Engineer: The target is small ribosomal subunit protein bS6 from Spirochaetota: MSVIVKILSAARPSAVRQKFQREEVDVTNYELIVILRINDSLESNKEKARSILQKYGVTFNSEDHWGTRRLAYMIDGEKDGCYLNWNIQAPPDAVQKVITEYRLNGDILRYLFVKVKKKKVA

The starting nanobody, numbered sequentially along its chain: QVQLVESGGGLVQPGGSLRLSCAASGSISYIVAMGWYRQAPGEQRESVASMWADDSTDYADSVKGRFTISRDNAKNTVALQMNSLKPEDTAVYYCHALVLQSSQLVQYWGQGTQVTVSS

Predicted structure:
């Protein structure tokens, strides 16, 4: 006769899970694509784009630098651009505030916030 | 898997007009941009016009003022209105899409449609 002791460990309270969910910061996950103009300010513009995100409470899940490469399409006469893909978590209203600041920088050629859905991985 | 289907090519006299259309179908994650390239015999494929997810557009200098890219009557569809066509516009025109899939930018190409500008 063996006694199964593991049954008691399955009695985790549902209230704990609800309290944990309510304590989570209300954030949305994005893949953010940023395309920067290639010029002498490139590295400072990368840092500025990052700091603007952090200013509004955005945190990074990962940062991929796809680097300088030929644009698939020319943008504002440029043949090359620097592509960044940032996986981020953004609190409410952060995206609009970031877009407002990004729009003011003429060296940020494109910025696209793509919501991440768990079941749509393609 | 994204499939691009072009239509609207053909033979036209100089000064004439054609309208190309392209529809994207399949398992579409997020289309970052759609547009048109062209390739004449013996030349490299060149970008003609593009439309980005934020509706901004870009054109090659050689077609500005004559060609207009627009969204057709369905999302994931673009059209290229080509006016004042010149013999130098003769080429195979390819629909192209830049798609974000699984944190990668992936390019898709149509099979191409022939545009011939000739008297």
């Amino acid at each position: 006769m063996s006694v199964i002791v593991k049954i008691l460990s399955a009695a985790r309270p549902s209230a704990v899970r609800q309290k944990f969910q309510r304590e989570e910061v209300d954030v949305t996950n994005y893949e953010l694509i940023v395309i920067l103009r290639i010029n002498d300010s490139l590295e400072s513009n990368k840092e500025k784009a990052r700091s603007i995100l952090q200013k509004y409470g955005v945190t990074f899940n990962s940062e991929d630098h796809w680097g300088t490469r030929r644009l698939a399409y020319m943008i504002d006469g440029e043949k090359d651009g620097c592509y960044l893909n940032w996986n981020i978590q953004a609190p409410p209203d952060a995206v609009q505030k970031v877009i407002t600041e990004y729009r003011l920088n003429g060296d940020i050629l494109r910025y696209l916030f793509v919501k991440v859905k768990k079941k749509k991985v393609a | 898997q994204v499939q691009l289907v072009e239509s609207g090519g053909g033979l036209v006299q100089p000064g004439g007009s054609l309208r190309l259309s392209c529809a994207a179908s399949g398992s579409i994650s997020y289309i970052v941009a759609m547009g048109w390239y062209r390739q004449a015999p013996g030349e490299q494929r060149e970008s003609v016009a593009s439309m980005w997810a934020d509706d901004s557009t870009d054109y090659a200098d050689s077609v500005k003022g004559r060609f207009t890219i627009s969204r057709d009557n369905a999302k994931n569809t673009v059209a290229l209105q080509m006016n004042s066509l010149k013999p130098e516009d003769t080429a195979v025109y390819y629909c192209h899409a830049l798609v974000l899939q699984s944190s990668q930018l992936v390019q898709y190409w149509g099979q191409g449609t022939q545009v011939t500008v000739s008297s």

Analyst: Every structure and binding effect here is computed, not measured.

Engineer: In the binder, CDR2's Asp58 salt-bridges target Arg110 and contacts Met74, Ile75 and Asp76, while CDR3's Ser103 hydrogen-bonds to target Glu31. Does D58F+S103H improve binding, or is it a liability?

Analyst: It's predicted to be a major liability, with no reliable binding position. Losing two polar contacts may be responsible, but the mutations can't be separated.

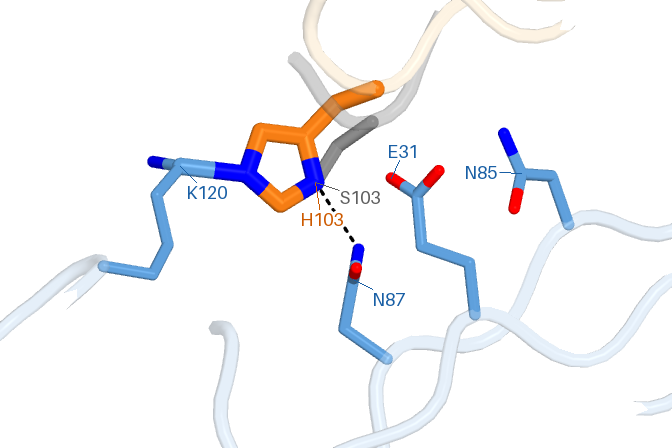
S103H beside target Glu31, Asn85 and Asn87, with the old side chain gray, the new one orange and target residues blue. Each close-up shows one of several predicted models, with close polar atoms joined by dashes; only those that persist from model to model count as bonds in the text.

Engineer: In CDR3, His96 stacks against and hydrogen-bonds to target Tyr73, Ser103 bonds to Glu31, and Leu105 rests on target Trp66 and Tyr83. Is H96K+S103D+L105F a gain, a loss or neutral?

Analyst: A large predicted loss, again without a trustworthy placement. Lysine lacks histidine's ring, and aspartate could repel Glu31.

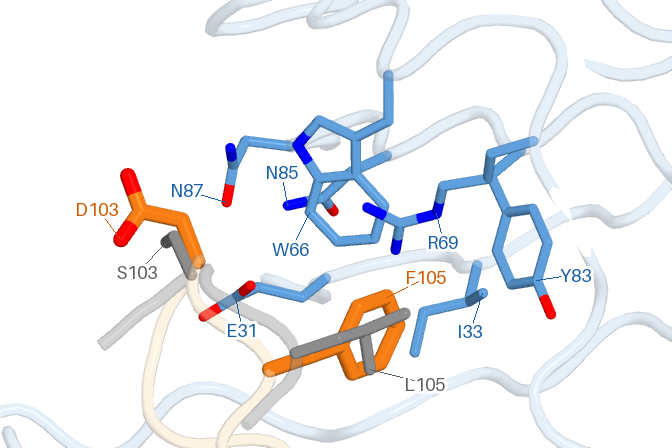
L105F and S103D laid onto the earlier pose, near target Glu31, Trp66 and Tyr83.

Engineer: CDR3's Gln107 has no lasting target contact. Would the Q107D variant bind weaker or stronger?

Analyst: Stronger, by prediction, so it becomes the best design so far. Asp107 makes no steady contact either, and the binder loses Ser56's bond to target Arg110 and Leu98's packing on Ala72. The contacts don't explain this gain.

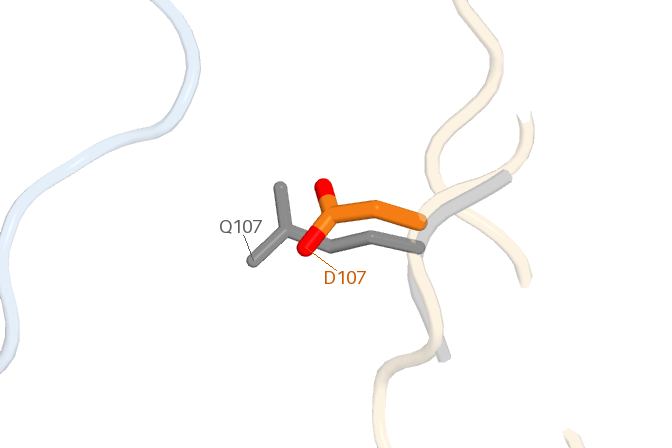
Q107D, with no target residue near enough to draw.

Engineer: Binder Asp58 still pairs with target Arg110. What does D58L do to affinity?

Analyst: It sharply reduces predicted affinity. Leucine lies against Arg110 but cannot balance its charge, suggesting that the salt bridge is what matters.

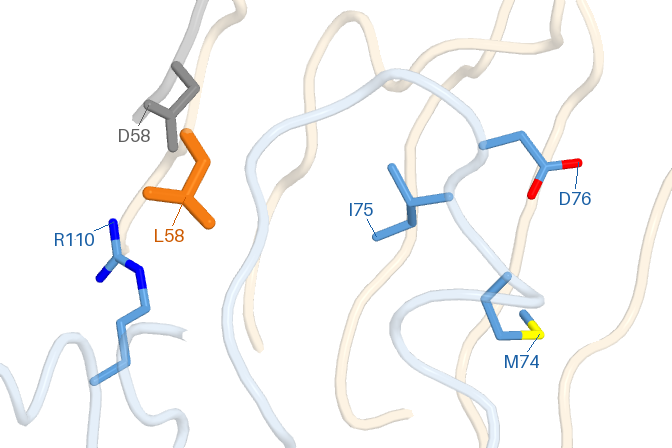
D58L among target Met74, Ile75, Asp76 and Arg110.

Engineer: CDR3's Ser102 makes no steady contact. Would S102R tighten or loosen the grip?

Analyst: Neither, in the prediction, so it isn't kept. Binder Trp52 picks up target Leu112, but the arginine itself finds no partner.

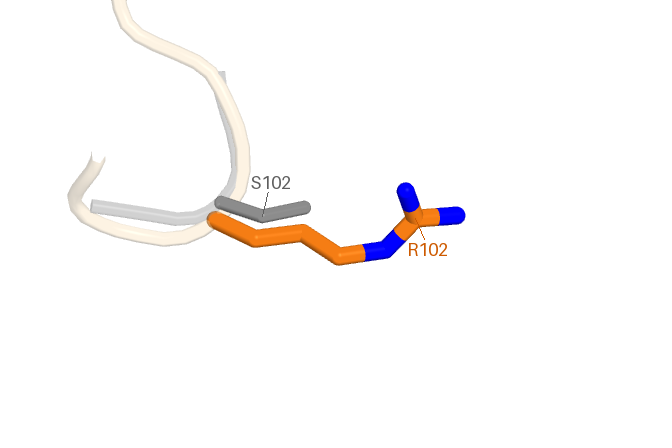
S102R, with no target residue within drawing range.

Engineer: In CDR1, Met34 grazes target Tyr73 and Gly35's backbone hydrogen-bonds to it. Ser103 bonds to target Glu31. Does M34Q+G35D+S103A help or hurt?

Analyst: It's predicted to hurt badly. The binder shifts, and Ala103's backbone bonds to target Asn85. Binder positions 34 and 35 lose Tyr73, as do Ala33 and framework Tyr37. Aspartate may crowd a space that glycine leaves for that ring.

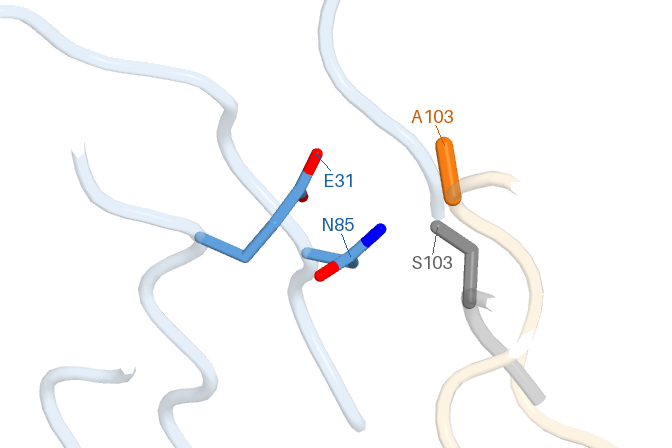
S103A near target Glu31 and Asn85.

Engineer: CDR2's Ser56 brushes target Arg110. CDR3's Leu100 covers target Glu31, Ile33 and Val114, and Leu105 covers Trp66 and Tyr83. How would you label S56G+L100I+L105S?

Analyst: A heavy predicted loss. The binder moves: Ile100 meets target Ile33 and Trp66, Ser105 keeps only Trp66, and Ser103 trades Glu31 for Asp64. The new side chains probably fit this largely hydrophobic strand surface less well.

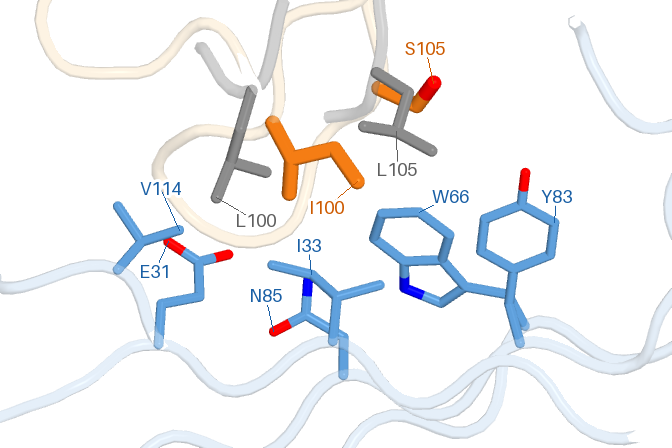
L100I and L105S by target Ile33, Trp66, Tyr83 and Val114.

Engineer: Binder Ser56 only skims target Arg110, and Ser102 has no partner. Would S56R+S102R bind weaker or stronger than the best design so far?

Analyst: Stronger, the prediction says, and both mutations carry forward. Arg56 packs against target Arg110 and Tyr111 and hydrogen-bonds to Tyr111 and Leu109's backbone, apparently outweighing repulsion from target Arg103 and Arg110. Since S102R alone is neutral, S56R likely supplies the gain.

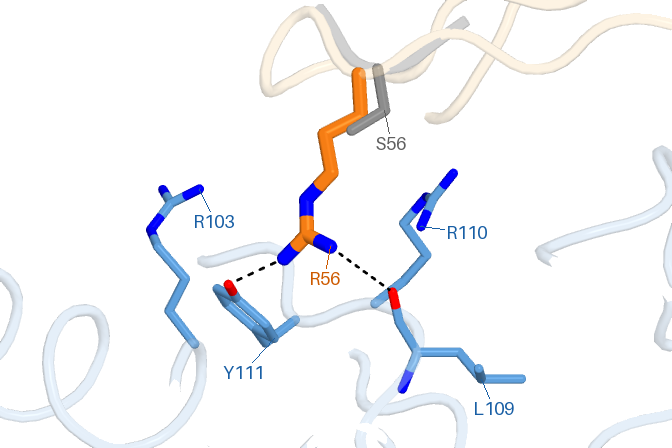
S56R among target Arg103, Leu109, Arg110 and Tyr111.

Engineer: In CDR1, Ser29 has no steady contact, Tyr30 leans on target Val114, and Val32 on Leu112. What does S29Y+Y30S+V32A do to affinity?

Analyst: It raises predicted affinity, making this the best design so far. Tyr29 hydrogen-bonds to target Glu31 and joins Ser30 against Val114. Ala32 scarcely reaches Leu112, but binder Leu100 now does. Ser103 adds a backbone bond to Glu31, while Arg56 loses its bond to Leu109. The relocated tyrosine may help, though no variant isolates it.

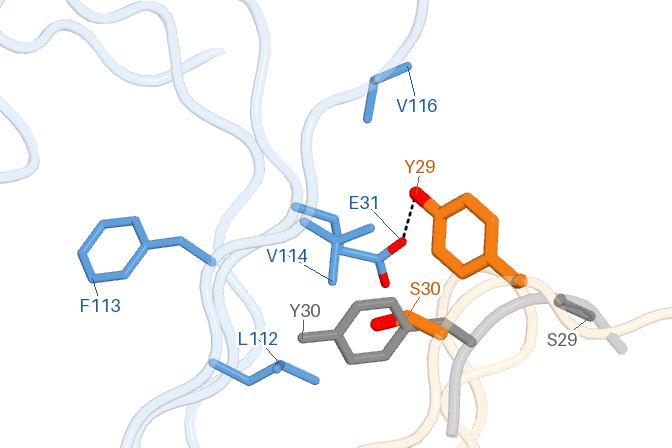
Y30S and S29Y near target Glu31, Leu112 and Val114.

Engineer: Binder Ser30 touches target Val114, Leu98 grazes Ala72, and Leu100 spans Glu31, Ile33, Leu112 and Val114. Would S30I+L98V+L100D tighten or loosen the hold?

Analyst: Loosen it greatly, as modelled. Ile30 adds contact with target Glu31, and Val98 changes little. Asp100 bonds to target Asn85 but leaves Leu112 and Val114 and sits near Glu31, which binder Ser103 releases. An acid probably suits neither the greasy patch nor the neighboring negative charge.

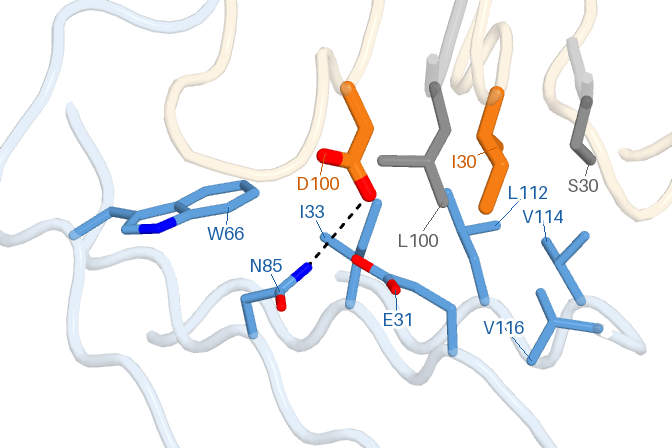
L100D and S30I near target Glu31, Ile33, Asn85 and Val114.

Engineer: With binder Leu100 on those same four target residues, is L100G alone an improvement or a liability?

Analyst: A severe predicted liability. Glycine hardly reaches target Ile33, and binder Tyr29 and Ser103 both lose a hydrogen bond to Glu31. Leucine seems to fill the patch and steady its neighbors.

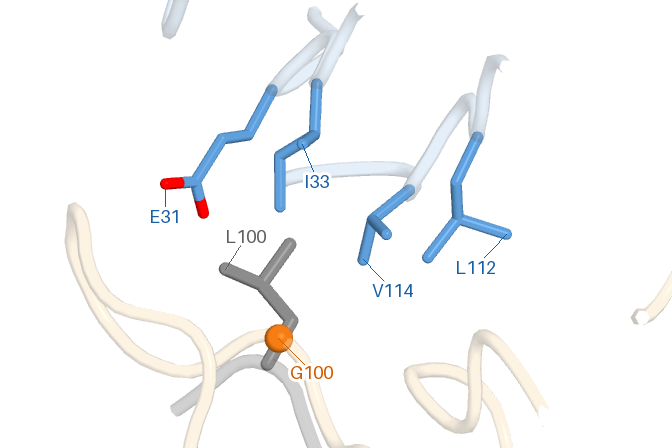
L100G facing target Glu31, Ile33, Leu112 and Val114.

Engineer: CDR1's Ile31 and Ala32 lightly touch target Leu112, and Ser103 bonds twice to Glu31. Gain, loss or neutral for I31K+A32Y+S103R?

Analyst: A large predicted loss. The binder docks differently, with Lys31 salt-bridging target Glu31 and Arg103 against target Trp66 and the like-charged Arg69. The new salt bridge apparently can't compensate for the rearrangement.

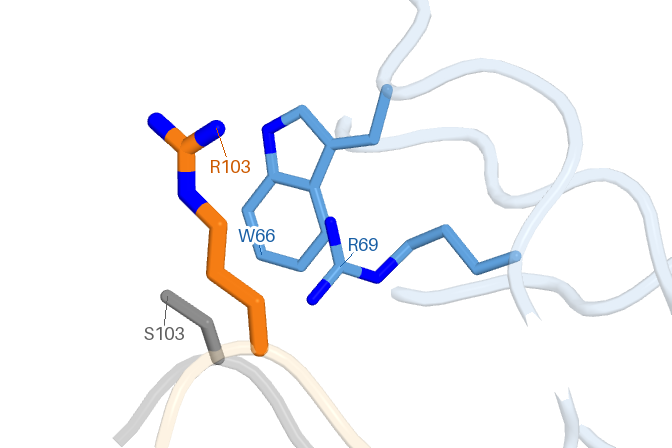
S103R near target Trp66 and Arg69, with the old binder laid onto the new pose.

Engineer: Binder Arg56 lies against target Arg110, Ser103 holds Glu31, and Leu105 sits on Trp66 and Tyr83. Is R56Y+S103R+L105V weaker or stronger?

Analyst: Much weaker, by prediction. Tyr56 still meets target Arg110, and binder Arg103 adds bonds to Ser62 and Asp64, keeping only its backbone bond to Glu31. But Val105 misses Tyr83, and binder Asp54 takes over Asp58's salt bridge. Any of these changes could contribute.

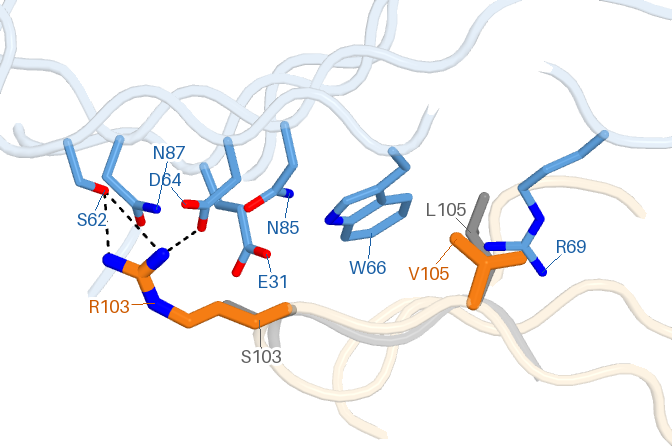
S103R and L105V near target Glu31, Ser62, Asp64 and Trp66.

Engineer: Binder Leu100 and Leu105 cover the target's strands, including Ile33, Trp66 and Tyr83. What does L100S+L105N do to affinity?

Analyst: Predicted affinity drops steeply, and no dependable pose emerges. Small polar side chains presumably can't replace that hydrophobic packing.

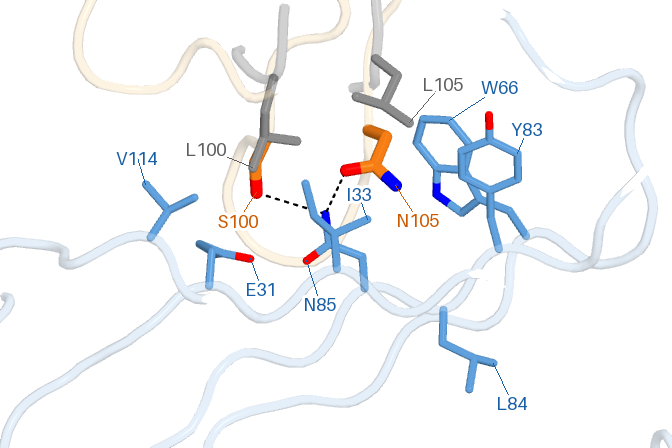
L100S and L105N by target Ile33, Trp66, Tyr83 and Val114.

Engineer: Binder Tyr29 contacts target Glu31 and Val114, next to the surface under Leu100 and Leu105. Would Y29K+L100Y+L105F tighten or loosen the grip?

Analyst: Neither; it's predicted about equal and isn't kept. Tyr100 keeps leucine's contacts, adds target Trp66 and hydrogen-bonds to Glu31 and Asn85. Phe105 adds Ile33 and Leu112. Lys29 loses both of tyrosine's partners, perhaps canceling what the rings gain.

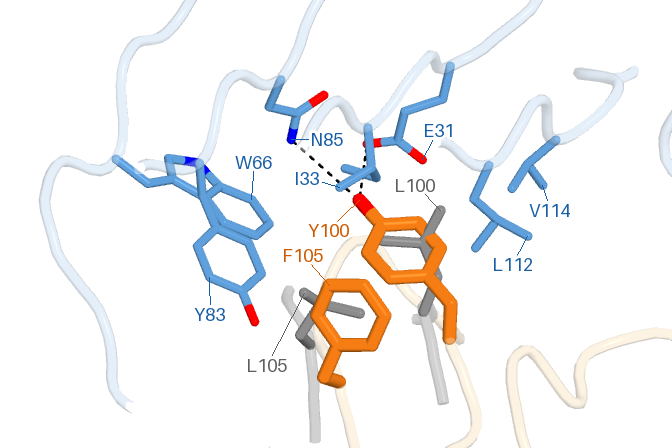
L100Y and L105F against target Glu31, Ile33, Trp66, Tyr83 and Leu112.

Engineer: Which design is best overall?

Analyst: The one carrying S29Y+Y30S+V32A+S56R+S102R+Q107D, with a confidently modelled interface and far better predicted binding than the start: QVQLVESGGGLVQPGGSLRLSCAASGSIYSIAAMGWYRQAPGEQRESVASMWADDRTDYADSVKGRFTISRDNAKNTVALQMNSLKPEDTAVYYCHALVLQRSQLVDYWGQGTQVTVSS

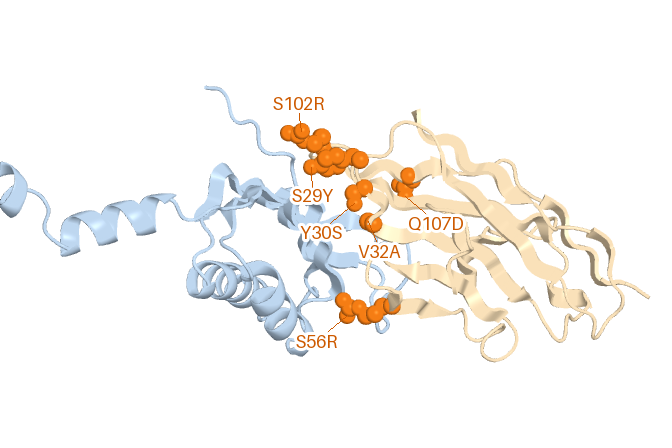
The final complex, target pale blue and binder pale orange, with side chains that differ from the start as orange spheres.

Engineer: What does this target want from a binder?

Analyst: The predictions favor large hydrophobic side chains at binder positions 100 and 105, covering target Ile33, Trp66, Tyr83, Leu112 and Val114. Leucines serve, and aromatics appear tolerated. At target Arg110 they favor binder Asp58 for charge pairing, with Trp52 and Arg56 packed alongside.

The best design also holds target Glu31 through binder Tyr29 and Ser103, and surrounds target Tyr73 with Ala33, Gly35, Tyr37, Ser50 and His96, though none of these is tested alone.

Above all, the predictions argue against losing the acid at 58 or stripping the side chain at 100. Less certainly, because the mutations come in groups, they disfavor an acid at 100, small or polar residues at 105, and replacing Gly35, His96 or Ser103.